Side-chain changes at the interface of a minibinder with PilT

The target is the bacterial twitching motility protein PilT: MRLLLDTSTFLWWITDSDRLSKKGRDLLAGGRHDVWFSAVSSWEIVIKAALGRVTLPRDSEHFIAEQISINAFQVLPIHLKHTLKVASLPSLHRDPFDRLLIAQALSEDFTILSGDSQVAAYPVPVVW

The starting design is a 63-residue minibinder: MDESGLTPDEKRLVRMFRTLAGRFKNLLERAKGDGEKRAELLENLAQAVQYHAREFAWLRAQQ

Predicted complex (target, then binder):
Amino acid sequence: MRLLLDTSTFLWWITDSDRLSKKGRDLLAGGRHDVWFSAVSSWEIVIKAALGRVTLPRDSEHFIAEQISINAFQVLPIHLKHTLKVASLPSLHRDPFDRLLIAQALSEDFTILSGDSQVAAYPVPVVW
Amino acid sequence: MDESGLTPDEKRLVRMFRTLAGRFKNLLERAKGDGEKRAELLENLAQAVQYHAREFAWLRAQQ
Repeated sequence: MRLLLDTSTFLWWITDSDRLSKKGRDLLAGGRHDVWFSAVSSWEIVIKAALGRVTLPRDSEHFIAEQISINAFQVLPIHLKHTLKVASLPSLHRDPFDRLLIAQALSEDFTILSGDSQVAAYPVPVVW
Repeated sequence: MDESGLTPDEKRLVRMFRTLAGRFKNLLERAKGDGEKRAELLENLAQAVQYHAREFAWLRAQQ
């Protein structure tokens, strides 16, 4: 499977949080799937850390880069076609980070690893 | 003196390393035939080991 992490799943994995589902943890821990981290999520984390909504043990730039490396996640950049794909999504919720992540998953044929029911409401493959 | 040989924190670290080894074994098998990817994975594994060892040492220094 080609798995694309949402932001919360990434944060819960790197903090060993019980909020990560058993199935999600097994999918990541097994090393049997291609796991991708999106630049959308790094952008969301940086913004939320600056707002005090997320606490990181050190500056976000170094911390996020280190976690991607030690987990051997592949990085998904944002391409123009991803941003344009957002226009064709149904208007199911207002989170711009989620909507762009969903557009990326549809454009590049990913399954999103997410426990968010608002993400699962879109016509995109989701596991949890 | 601790007769068990390992503290609870040390047991947790050892379990972490075993999980890490299993995960990277499977990642390497999936990268069979891609020497550049396999070299990158081995470097990522080395960094992961160093990261968790440093985090463990830091936690002990806080006590």

The site on PilT centres on two neighbouring stretches: helical L28 and A29 leading through a loop to D34, and a helix bearing E66, S69, I70 and N71, followed by A72. The binder's first helix lies mainly against the former stretch and its second helix against the latter. All structures and outcomes here come from computed predictions, and no affinity is measured. Each variant is made from, and compared with, the best design so far, called the reference.

1. R30→E reverses a charge in the binder's first helix, where arginine forms a salt bridge with target D34, hydrogen-bonds to the R32 backbone and rests against R32 and H33. Relative to the reference, the change gives a far poorer predicted binder. The variant cannot be placed reliably on PilT, plausibly because an attraction to D34 becomes a repulsion.

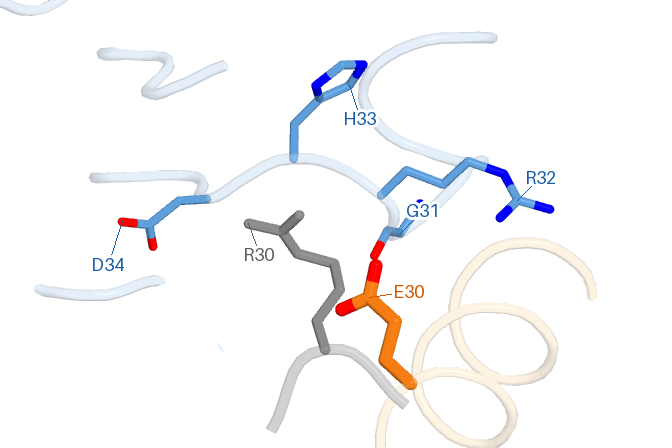
R30→E beside target G31, R32, H33 and D34, with the old side chain gray, the new one orange and target residues blue. Throughout, dashed lines are the polar contacts of just the one model drawn; some don't hold up in repeat predictions, and the text doesn't count them.

2. L27→H replaces a first-helix leucine that lies against target G31. After this change, the binder is expected to bind far more loosely. No dependable binding arrangement emerges. Glycine offers only backbone to pack against, and a polar, rigid ring may fit that surface poorly.

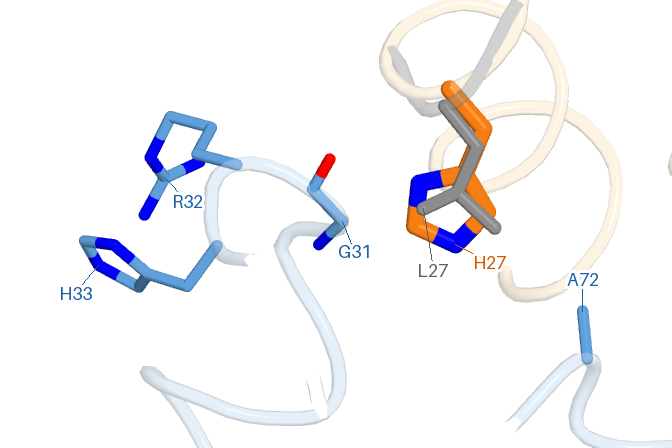
L27→H, with the variant laid onto the earlier design's pose, beside target G31, R32, H33 and A72.

3. N44→Q lengthens a second-helix amide that touches target S69 and A72 and hydrogen-bonds to both the side chain and backbone of S69. The variant is predicted to bind about as well, and the reference stands. Glutamine keeps the packing but loses both hydrogen bonds, suggesting that they add little.

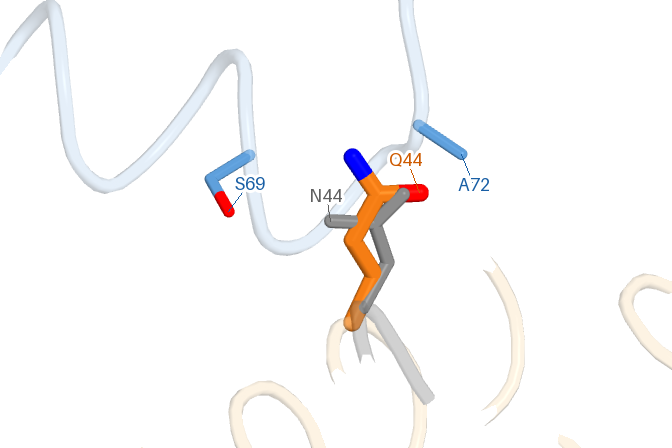
N44→Q beside target S69 and A72.

4. E55→D shortens a second-helix acid that forms a salt bridge with target R58. When it is introduced, the modelled complex is tighter, and this variant becomes the reference. Aspartate keeps the bridge and touches target P57, although it lies near the like charge of E66. Binder R12 gains a hydrogen bond to the target T15 backbone, and binder R15 and M16 reach target D16, while binder R30 and N44 lose some contacts. The gain may reflect this wider rearrangement more than the acid's own contacts.

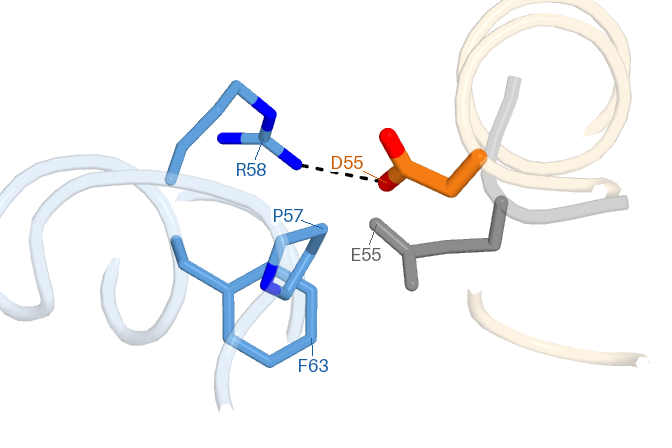
E55→D, with the old binder laid onto the new pose, beside target P57, R58 and F63.

5. Q47→E puts a charge on a second-helix residue that now only grazes target S69 and I70. This makes the design a poorer predicted binder than the reference. Glutamate nevertheless hydrogen-bonds to S69 and meets I70, while binder Y51 shifts from target E66 towards I14, F63 and Q67. The cost may lie in partly burying an acid near E66, but the contacts do not settle this.

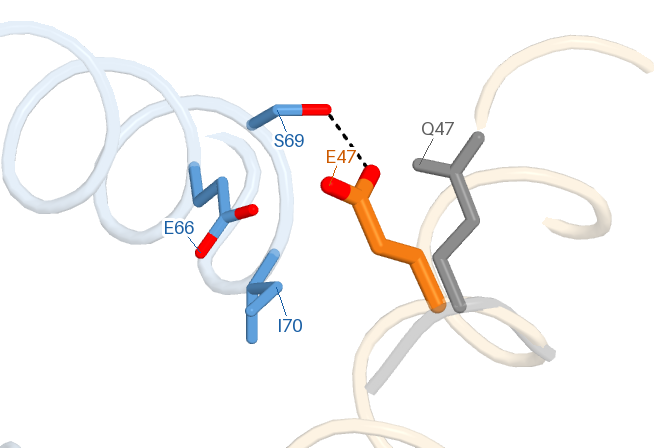
Q47→E beside target E66, S69 and I70.

6. N44→Q is made again, now alongside binder D55, with the asparagine touching target S69 and forming two hydrogen bonds to it. The binder is expected to bind as before, and the change is not retained. Only the packing against S69 survives, which again appears sufficient.

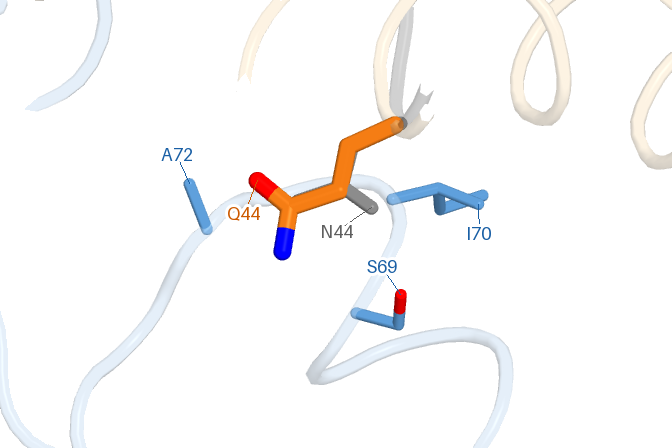
N44→Q beside target S69, I70 and A72.

7. R30→H replaces the arginine that currently pairs with target D34, lies along R32 and hydrogen-bonds to the G31 backbone. This variant is computed to bind far worse. Histidine still touches R32 but makes neither polar contact. Shorter and mostly uncharged, it probably fails, as glutamate does, to offer D34 a positive partner.

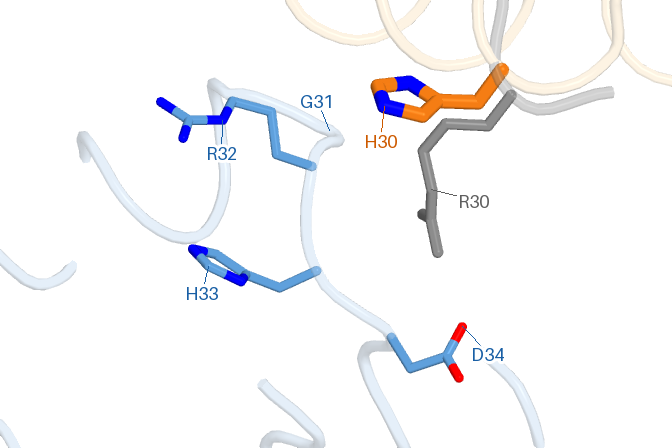
R30→H beside target G31, R32, H33 and D34.

8. R54→D reverses the charge of a second-helix arginine that forms a salt bridge with target E66 and rests against the similarly positive target R58. With this change, the predicted complex is far weaker. Aspartate makes no lasting contact with PilT. Loss of the bridge, perhaps compounded by repulsion from E66, is the likely cause.

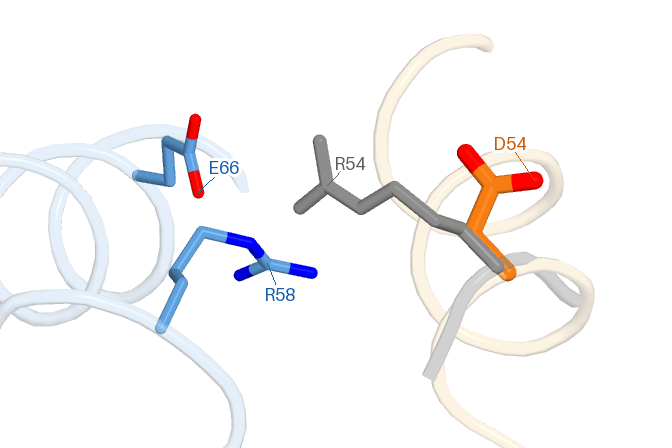
R54→D beside target R58 and E66.

9. R23→L alters a first-helix residue that hydrogen-bonds to the backbone of target L28 and N71, contacts A29 and F73, and shares a main-chain hydrogen bond with A29. Relative to the reference, the result is a much poorer predicted binder. Its position on PilT is uncertain. Leucine has no side-chain donors, so a link between the two stretches of the site is presumably lost.

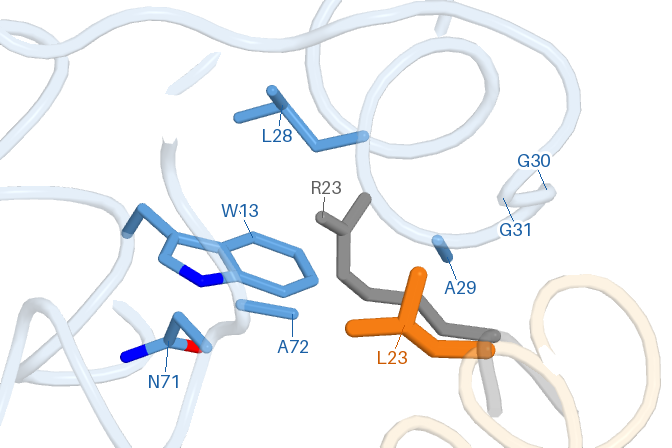
R23→L beside target W13, L28, A29, G30, G31, N71 and A72.

10. R54→Q substitutes a neutral amide for the arginine that contacts target E66 and R58. The binder is then expected to bind more loosely. Glutamine merely brushes R58 and forms no salt bridge. The penalty is smaller than with aspartate, consistent with E66 favouring a positive neighbour over a neutral one, and a neutral one over an acid.

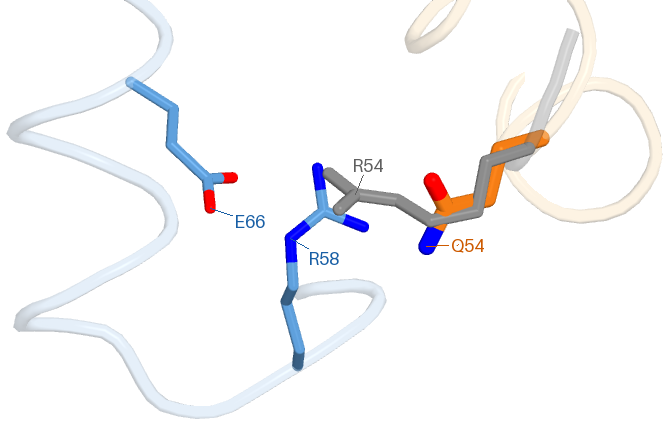
R54→Q beside target R58 and E66.

11. L27→I exchanges the leucine against target G31 for its isomer. The variant is predicted to bind about as well, leaving the reference unchanged. Isoleucine still covers G31, although binder N26 no longer packs against target G30. Set beside the histidine result, this suggests that aliphatic character matters more here than the position of the branch.

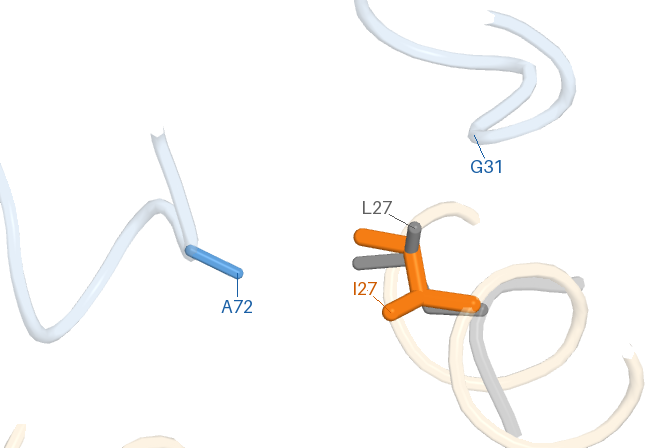
L27→I beside target G31 and A72.

12. R23→M places a flexible, nonpolar chain where arginine bonds to the backbone of target L28 and N71 and contacts A29 and F73. When it is introduced, the modelled complex is far weaker. Methionine touches target W13 and A29 but makes no hydrogen bonds. As with leucine, nonpolar bulk seems unable to replace arginine's hold on the backbone.

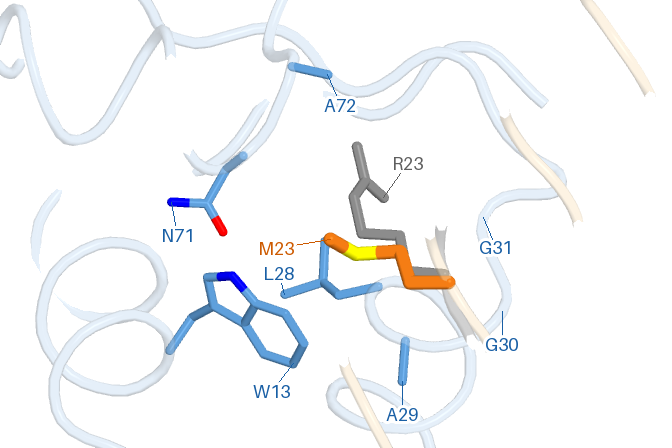
R23→M beside target W13, L28, A29, G30, G31, N71 and A72.

13. H52→F replaces a second-helix histidine in marginal contact with target I70. The change makes the design a better predicted binder and is carried forward. Phenylalanine itself has no persistent target contact. Elsewhere, binder L20, R30 and N44 gain packing against target N71, H33 and A72 respectively, while R30 and N44 each lose a hydrogen bond to the target backbone. An effect on how the binder's helices sit is possible, but no direct contact explains the gain.

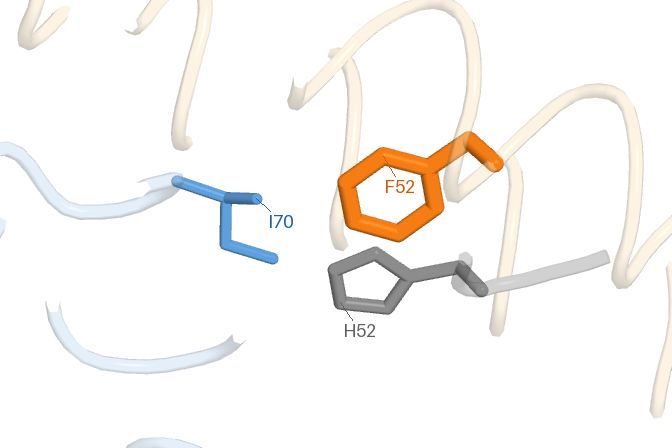
H52→F beside target I70.

14. D55→R reverses the charge of the binder aspartate paired with target R58. After this change, the binder is expected to bind more tightly, and it becomes the reference. The new arginine has no stable contact with PilT, but binder R12 gains a salt bridge with target D16. The bridge to R58 thus appears dispensable. Both changes at position 55 bring new contacts with D16, which suggests an indirect benefit without establishing one.

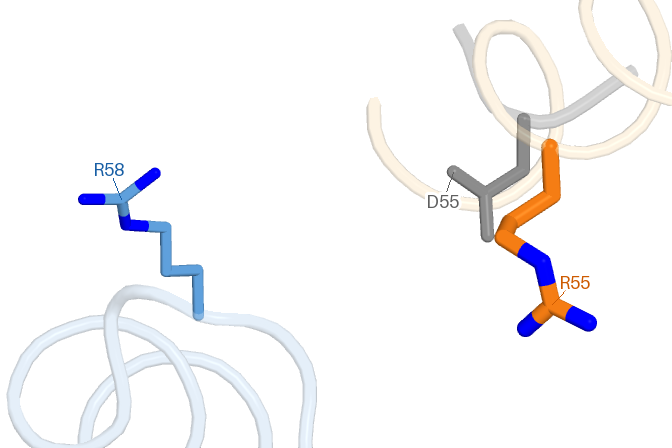
D55→R beside target R58.

15. Q47→N shortens an amide that, in the current reference, hydrogen-bonds to target S69. The variant is computed to bind about as well and is not adopted. Asparagine preserves that bond, although binder N44 loses its own to S69. Given the glutamate result, neutrality seems to matter more than length at position 47.

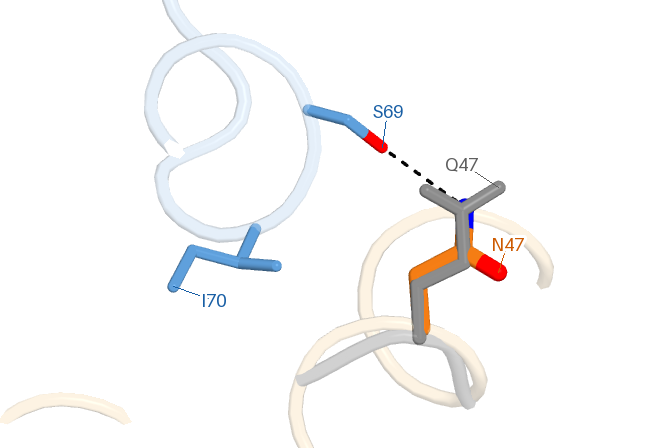
Q47→N beside target S69 and I70.

16. N44→Q is made in the binder carrying F52 and R55, where asparagine hydrogen-bonds to target S69 and touches S69 and A72. The predicted complex is essentially no different in strength, so the reference stands. Glutamine again keeps the packing without the hydrogen bond, supporting the view that this bond is optional.

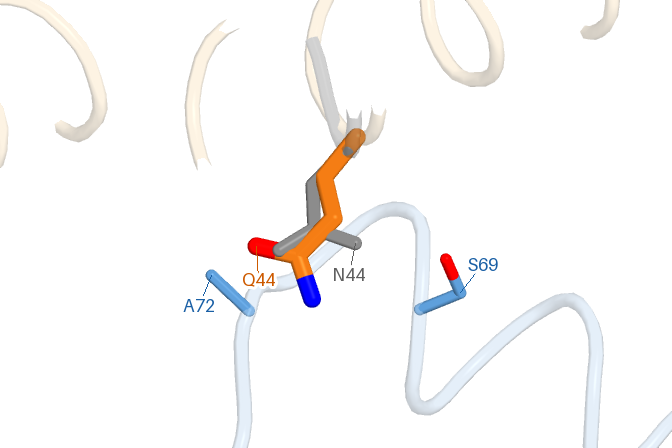
N44→Q beside target S69 and A72.

The best design overall is variant 14, which carries H52→F and, by way of aspartate, E55→R. It has a confidently modelled interface and is predicted to bind far better than the starting design.

Its sequence is: MDESGLTPDEKRLVRMFRTLAGRFKNLLERAKGDGEKRAELLENLAQAVQYFARRFAWLRAQQ

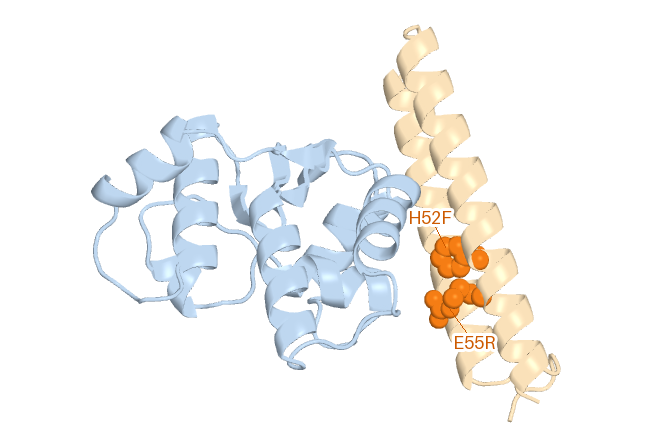
The final complex, with PilT pale blue, the binder pale orange and the side chains that differ from the start as orange spheres.

The predictions favour a binder anchored by three arginines: R23 hydrogen-bonding to the backbone of target L28 and N71, R30 pairing with target D34, and R54 pairing with target E66. Binder position 27 suits an aliphatic side chain, leucine or isoleucine, over target G31. Positions 44 and 47 accept either neutral amide beside target S69. Binder F24, A48 and Y51 against target I70, and binder R12 and R15 against target D16, also line the modelled interface, but their preferences are untested.

At the margin, the predictions favour phenylalanine at binder position 52 and arginine at 55, although neither holds the target directly. They argue against nonpolar replacements for R23, histidine at 27 or 30, glutamine at 54, and acids at 30, 47 or 54.